# Nanobody changes at the interface with a RelE/ParE toxin

The target is a type II toxin-antitoxin system RelE/ParE family toxin from Hyphomicrobiales.

Target sequence: MGKLHYSRQAREDLFDIWLYVALHHSDALADAIYDRIAERCARLAAHPKLGALRSDIGPEARALVVERWLVLYRVTDYGAQVVRVIDGARDISMIGWNPE

Starting nanobody, numbered sequentially rather than by an antibody scheme: EVQLVESGGGLVQPGRSLTLSCAASGFTFSDYLVTWYRQAPGKQRELVAFIVGDRIEYADSVKGRFTISRDNAKNSIYLQMNSLRPEDTALYYCAATEIYTPPRSSSFGYWGQGTQVTVSS

Modelled complex:
């Protein structure tokens, strides 16, 4: 059983998603979206290879699709690190991959 | 213990201004995410304004009319409300949670009692 870590950028991505939905729709919907993403990400602790390899995005990059969202992460010694959480409809070539 | 106390509400005519304040005790603002919410009778509550560190955001319905600010020396958050409209009538209250807590509405562990704003001619 591994551990799941969110990078600083991933935490900012999740916060941005929550805040946008809360400000423009409702905090109930924002909570629901956050919870679904977090629940799917939590599975990476025990199953870090669930997402497909995405070497086009970056070295060791993997992607897990959660509805319209794309969770970009990597496998680590302790389990997994979520690096970005982005809108899956965006141009992938514009994504910065910087796991820190 | 963390406490939040709102003040500054009242009855005003449309087009006038009010400043709401939220005074905090028991925490350092730099460690907390603070928001203003409002709720009109029979309606769902609505996130109005948000501040954490230097980041400030507003709901579309108030953008350009409302300004949130912070005074660290007084450990207070303010909401300057200009060009008030009848649809701004609501109970206004502030809420806070730790910055490192996941951003969920249920994670707001501290709420004020609210201050009533009524905009009518």

All structures, and every rise, fall or lack of change described here, are computed estimates rather than measurements.

## CDR2 and the CDR3 tip

Trial 1 makes the CDR2 change R55K, and computed binding holds steady. Lysine keeps the arginine's salt bridge to target Asp16 and adds contact with target Leu19, so either cation appears to serve. The starting design remains the baseline.

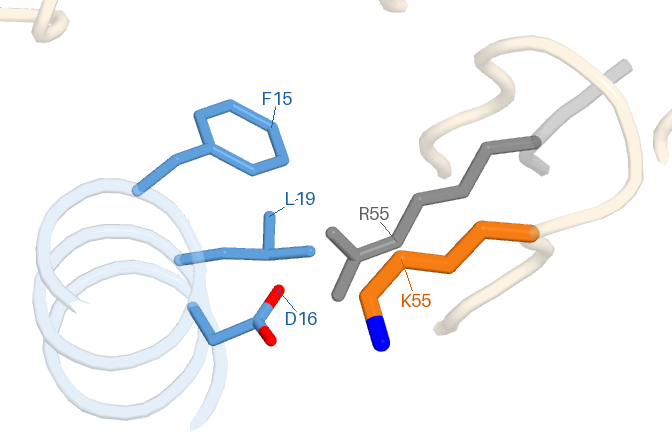
R55K near target Phe15, Asp16 and Leu19, with the old side chain gray, the new one orange and target residues blue. Throughout, dashed lines are the polar contacts of just the one model drawn; a bond that most other predictions lack is treated as absent in the text.

With R55Q+A59I+S105D+S106R in trial 2, computed binding goes down. The variant has no reliable modelled placement, so its contacts are unknown. Glutamine cannot keep the salt bridge to target Asp16, and an aspartate replacing CDR3 Ser105 might be repelled by target Asp27 and Asp31, but no cause is isolated.

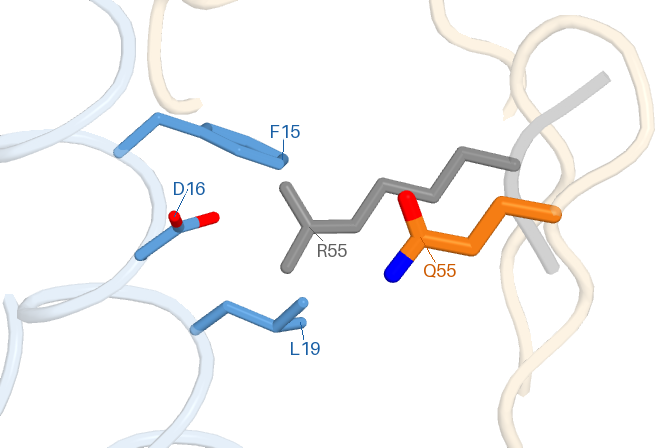
R55Q beside target Phe15, Asp16 and Leu19.

Trial 3, V52R+R55E, leaves computed binding about level. In CDR2, Val52 has no stable partner, whereas Arg52 rests against target Phe15 and takes over the salt bridge to Asp16. Binder Glu55 brings a negative charge near that same aspartate, so the effects may cancel.

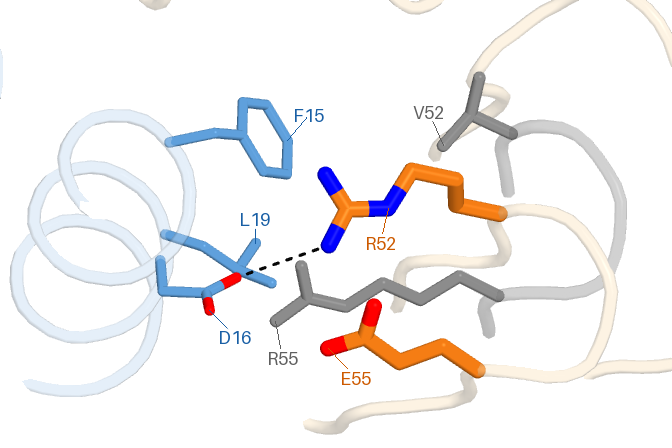
V52R+R55E with target Phe15, Asp16 and Leu19.

F50L+A59V+P102Y+R104Y, in trial 4, also has little effect on computed binding. Binder Leu50 loses target Phe15, Tyr102 loses target Tyr34, and Tyr104 gives up the salt bridge to target Asp35. New contacts elsewhere, including a backbone hydrogen bond between binder Tyr100 and target Arg11, may compensate.

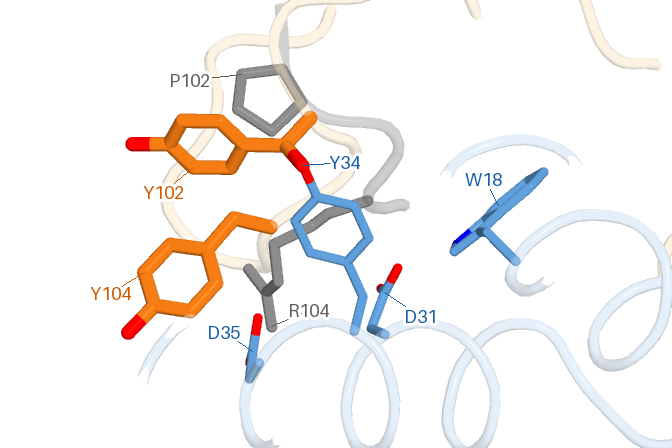
P102Y+R104Y near target Trp18, Asp31, Tyr34 and Asp35.

Trial 5 introduces P102R+R104Y in CDR3, and computed binding scarcely moves. Binder Arg102 lies against target Tyr34 as the proline does, while Tyr104 replaces the salt bridge to target Asp35 with a hydrogen bond. That charge pair appears dispensable here. The baseline is still the starting design.

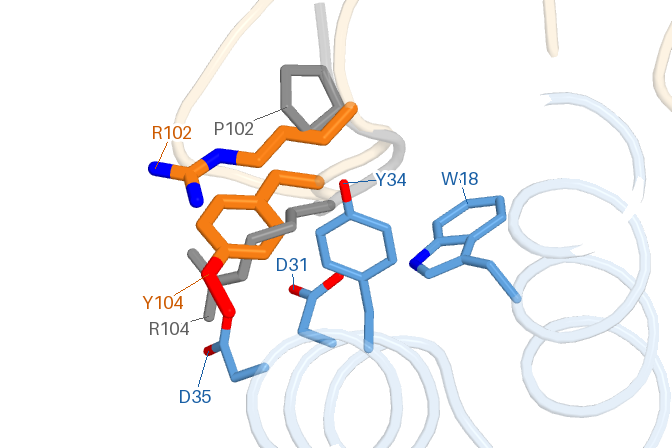
P102R+R104Y near target Trp18, Asp31, Tyr34 and Asp35.

In trial 6, V52R is made alone, and computed binding goes up. Where the short valine makes no lasting contact, arginine forms a salt bridge with target Glu12 and lies against Phe15. Its long stem and charged tip plausibly suit an aromatic ring flanked by acids, even though binder Phe108 loses contact with target Trp18. V52R enters the baseline.

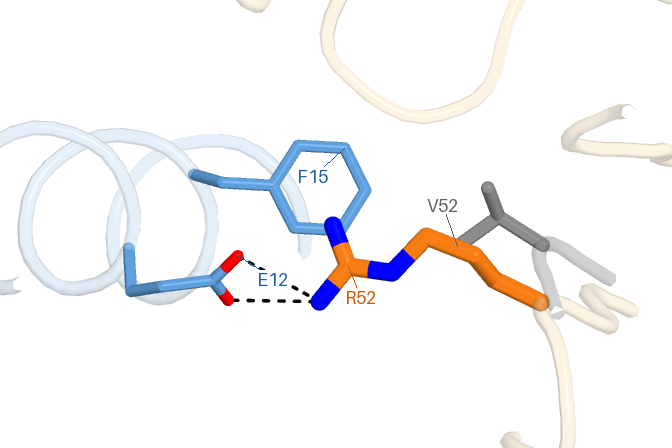
V52R with target Glu12 and Phe15.

## The surface facing target Phe15, Leu19 and Leu23

Trial 7 adds E57D+T97M, and computed binding goes up again. In CDR3, Met97 reaches target Phe15, which threonine does not steadily touch. In CDR2, the shorter Asp57 keeps target Leu23 but releases Leu19, now contacted by binder Leu33, and framework Tyr37 gains a hydrogen bond to target Asp27. Flexible, nonpolar methionine is a plausible partner for the ring, but neither change is tested alone. Both are carried forward.

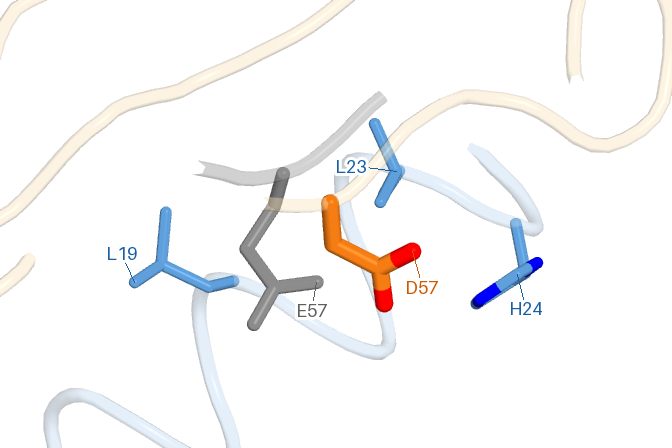
E57D beside target Leu19, Leu23 and His24.

After F50Y+R55E+E98D+T101A in trial 8, computed binding goes up, and all four changes join the baseline. The contacts do not readily explain this. Binder Tyr50 covers target Leu19 and Leu23 just as phenylalanine does, positions 98 and 101 still only graze target Phe15, and Glu55 trades a salt bridge for a like-charge approach to target Asp16. The added contact is between binder Tyr100 and target Arg11.

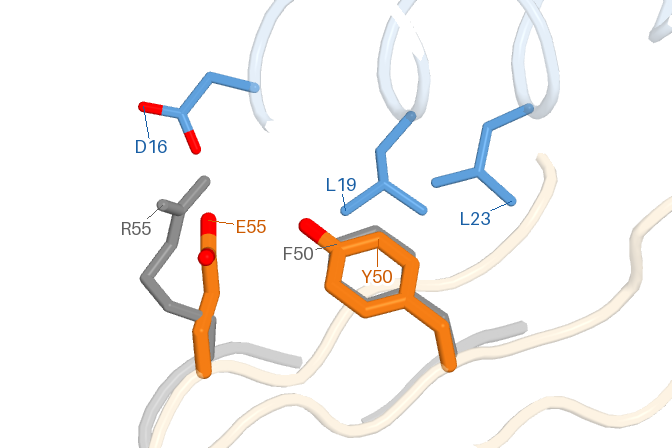
F50Y+R55E with target Asp16, Leu19 and Leu23.

Trial 9 tests I99L in CDR3, with no appreciable shift in computed binding. Leucine settles against target Phe15, which isoleucine only brushes. Further contact with this ring apparently adds little, and the baseline keeps Ile99.

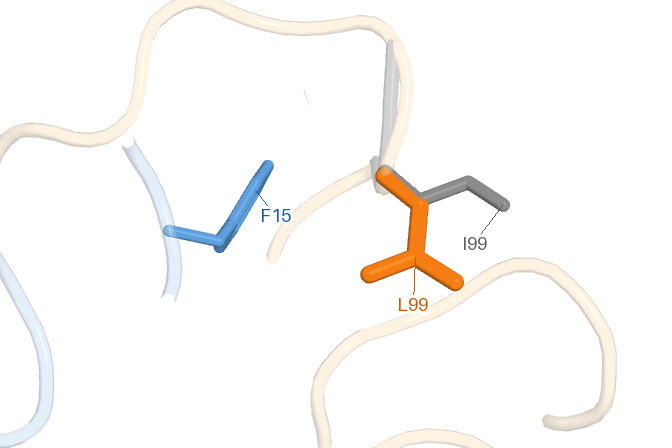
I99L beside target Phe15.

Y50F+G109E, in trial 10, leaves computed binding essentially unchanged. Either ring at binder position 50 covers target Leu19 and Leu23, and neither residue at CDR3 position 109 has a lasting target contact. The tyrosine hydroxyl therefore seems to matter little.

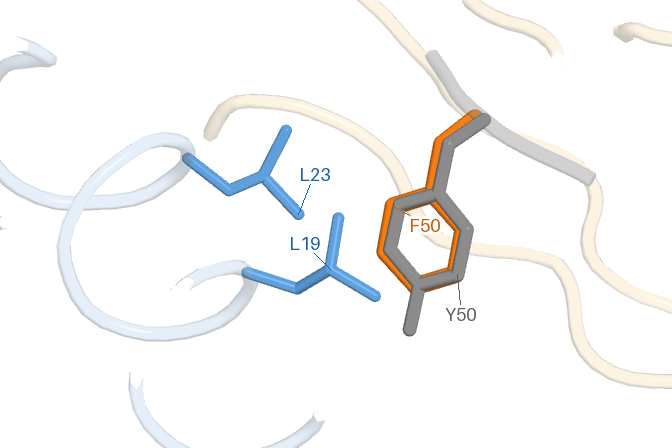
Y50F with target Leu19 and Leu23.

## CDR3 and the target's acidic residues

Trial 11 makes R104H+S105H, and computed binding stays about the same. Binder His104 keeps contact with target Asp31 but loses Tyr34 and the Asp35 salt bridge. Binder His105 hydrogen-bonds to target Asp27 and preserves the backbone hydrogen bond to Asp31. Arg104 again looks replaceable, although the baseline retains it.

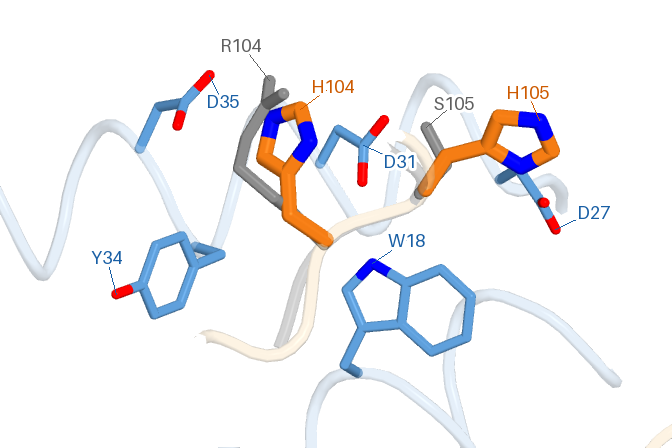
R104H+S105H among target Trp18, Asp27, Asp31, Tyr34 and Asp35.

With P103E+S105G in trial 12, computed binding goes down sharply. Binder Pro103 nestles among target Leu14, Phe15, Trp18 and Tyr34, and Ser105 hydrogen-bonds to target Asp31. Neither replacement holds a stable contact, and binder Met97 also loses target Phe15. A carboxylate probably suits this hydrophobic patch poorly, and glycine may loosen the loop, but the effects cannot be separated.

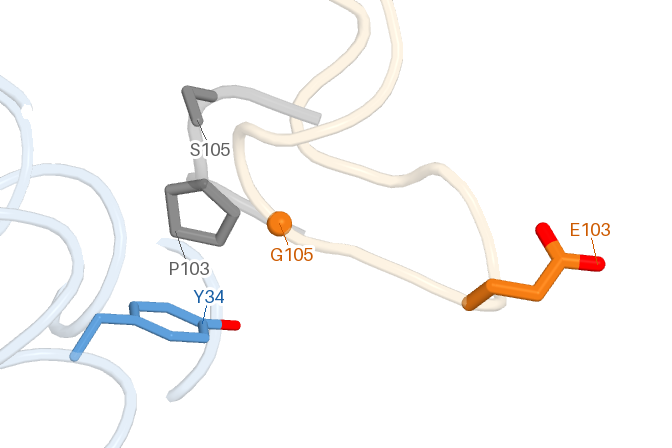
P103E+S105G near target Tyr34, with the old binder laid onto the new pose.

Trial 13, S105I, produces no clear change in computed binding. Isoleucine loses the serine's side-chain hydrogen bond to target Asp31 but keeps the backbone one, while binder Arg45 and Arg104 gain salt bridges to target Asp27 and Asp31, respectively. The hydroxyl thus appears nonessential.

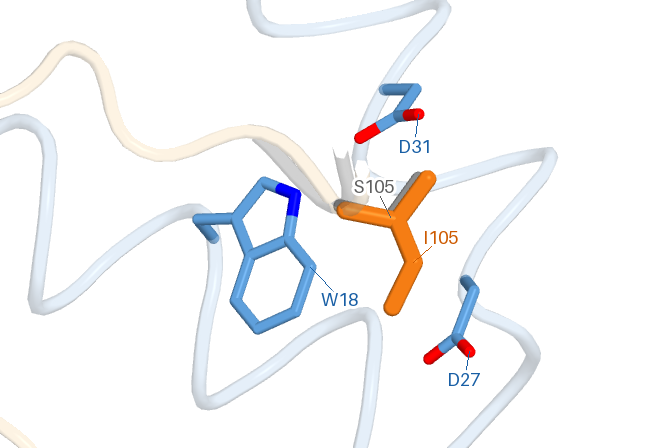
S105I with target Trp18, Asp27 and Asp31.

Trial 14 reverts a CDR2 position with E55R, and computed binding remains level. Arginine replaces the like-charge pairing with a salt bridge to target Asp16, yet brings no evident benefit. One possible reason is that binder Arg52 already pairs with that aspartate. The baseline remains the design from trial 8.

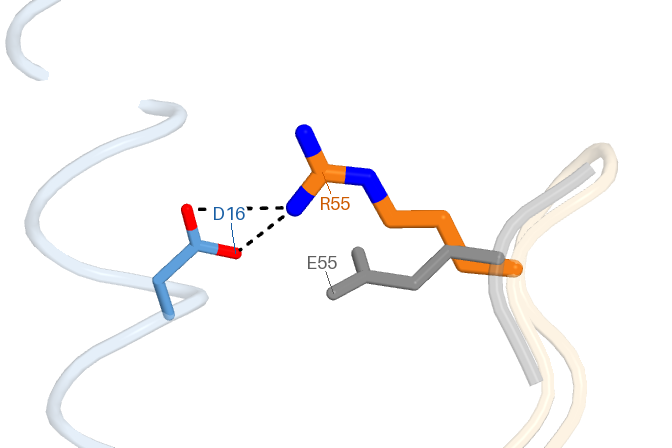
E55R beside target Asp16.

## Across the loops of the binding face

Under L33V+P103F+R104N+S105R in trial 15, computed binding goes down steeply. Binder Phe103 touches target Tyr6, Leu14 and Tyr34 but lacks the proline's contacts with Phe15 and Trp18. CDR1 Val33 loses target Leu19, and binder Asn104 disengages. New salt bridges from binder Arg105 to target Asp31 and Asp35 do not rescue the variant, suggesting that they cannot replace the original hydrophobic fit.

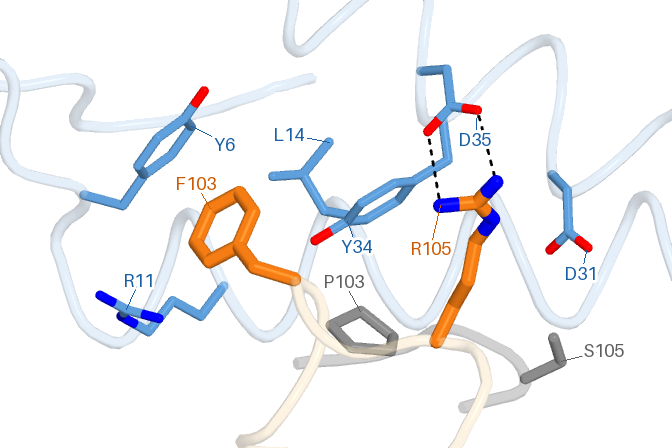
P103F+S105R near target Tyr6, Leu14, Asp31, Tyr34 and Asp35, with the old binder laid onto the new pose.

Trial 16 applies Y50R+Y100S, and computed binding goes down. Binder Arg50 keeps target Leu19 but loses Leu23, and Ser100 exchanges the tyrosine's packing against target Arg11 for a backbone hydrogen bond. Since leucine and phenylalanine are tolerated at position 50, a charge beside the target's leucines may be the problem, though losing the Tyr100 ring could also contribute.

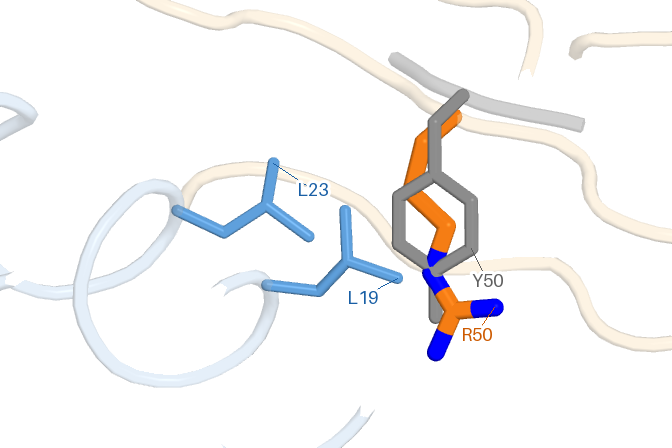
Y50R with target Leu19 and Leu23.

For Y50F+E55R+D57E+I99G in trial 17, computed binding goes down by a large margin. Binder Glu57 still touches target Leu23, but Gly99 loses the slight contact with target Phe15. Binder Leu33 and Tyr37 also part from target Leu19 and Asp27, respectively. Because Y50F and E55R are tolerated in earlier trials, suspicion falls on the longer acid at 57, a more flexible CDR3, or the combination.

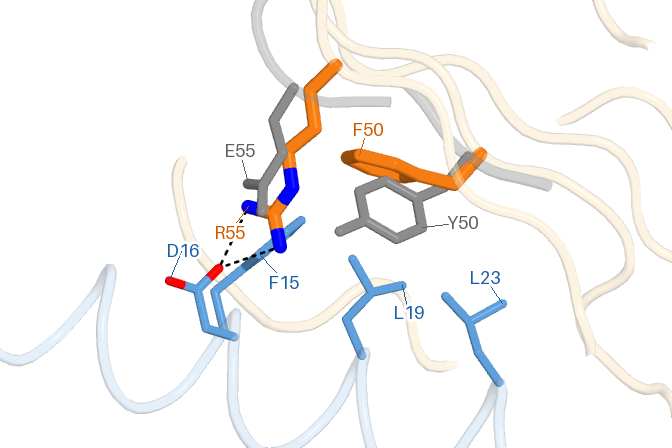
Y50F+E55R near target Phe15, Asp16, Leu19 and Leu23.

Trial 18 combines R52T+S105E, and computed binding goes down. Binder Thr52 loses the arginine's salt bridges to target Glu12 and Asp16 and only skims Phe15. Binder Glu105 keeps the backbone hydrogen bond but sets its charge beside target Asp27 and Asp31. Either change could plausibly be costly against this acidic surface.

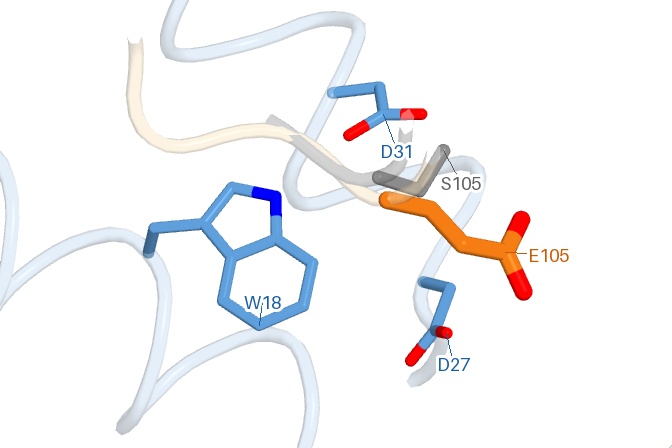
S105E with target Trp18, Asp27 and Asp31.

In trial 19, A59W+I99F+P103M+S105F sends computed binding far down. The contacts do not account for so large a drop. Binder Trp59 and Phe99 add packing, Phe105 keeps the backbone hydrogen bond to target Asp31, and Met103 retains target Phe15, Trp18 and Tyr34 while losing Leu14. Loss of the proline's rigidity, or crowding by the larger side chains, may be responsible.

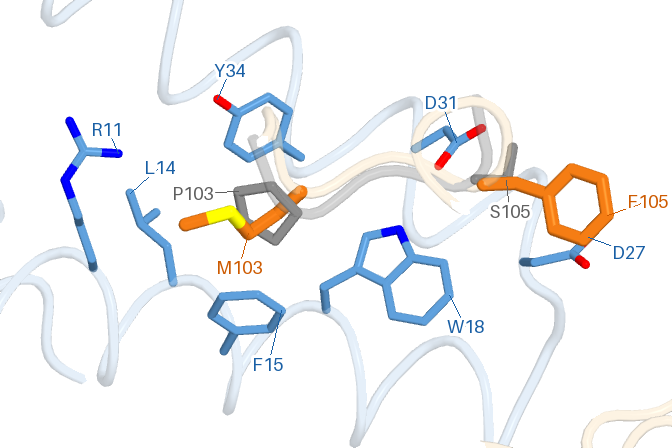
P103M+S105F among target Leu14, Phe15, Trp18, Asp27, Asp31 and Tyr34.

## The interface as a whole

The best design is that of trial 8, carrying F50Y+V52R+R55E+E57D+T97M+E98D+T101A. Its computed binding is far above that of the starting design, and its interface is predicted with moderate confidence.

Final sequence: EVQLVESGGGLVQPGRSLTLSCAASGFTFSDYLVTWYRQAPGKQRELVAYIRGDEIDYADSVKGRFTISRDNAKNSIYLQMNSLRPEDTALYYCAAMDIYAPPRSSSFGYWGQGTQVTVSS

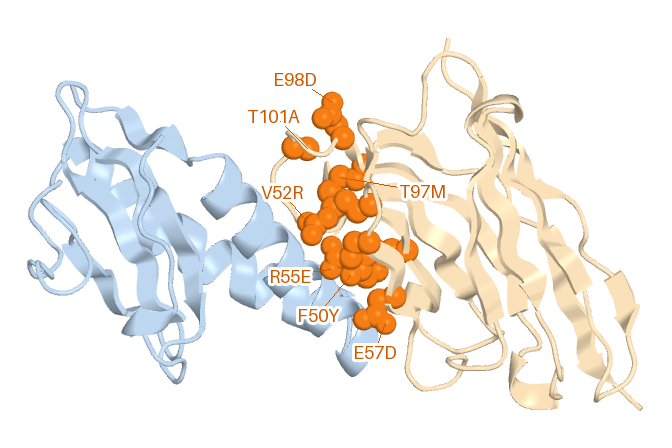
The final complex, with the target pale blue, the binder pale orange and side chains that differ from the start as orange spheres.

The predictions favor a binder that covers the hydrophobic face of the target's helices and meets the surrounding acids with compatible groups. Binder Pro103 sits among target Leu14, Phe15, Trp18 and Tyr34. Every variant replacing it loses much computed binding, although each carries other changes too. Arginine at binder position 52, spanning target Glu12, Phe15 and Asp16, is the only gain traced to a single change.

Around these, the predictions favor an uncharged aromatic or aliphatic residue at binder position 50, facing target Leu19 and Leu23. Binder Met97 and Asp57 are supported as a pair, and Tyr100 may help against target Arg11. Binder position 105 accepts serine, histidine or isoleucine, all keeping the backbone hydrogen bond to target Asp31, while the salt bridges from positions 55 and 104 appear optional.

On the evidence of combined changes, the choices to avoid are replacing Pro103 or Arg52, an acid at 105, arginine at 50, and glycine at 99 together with glutamate at 57. Extra contacts or salt bridges alone do not reliably raise computed binding.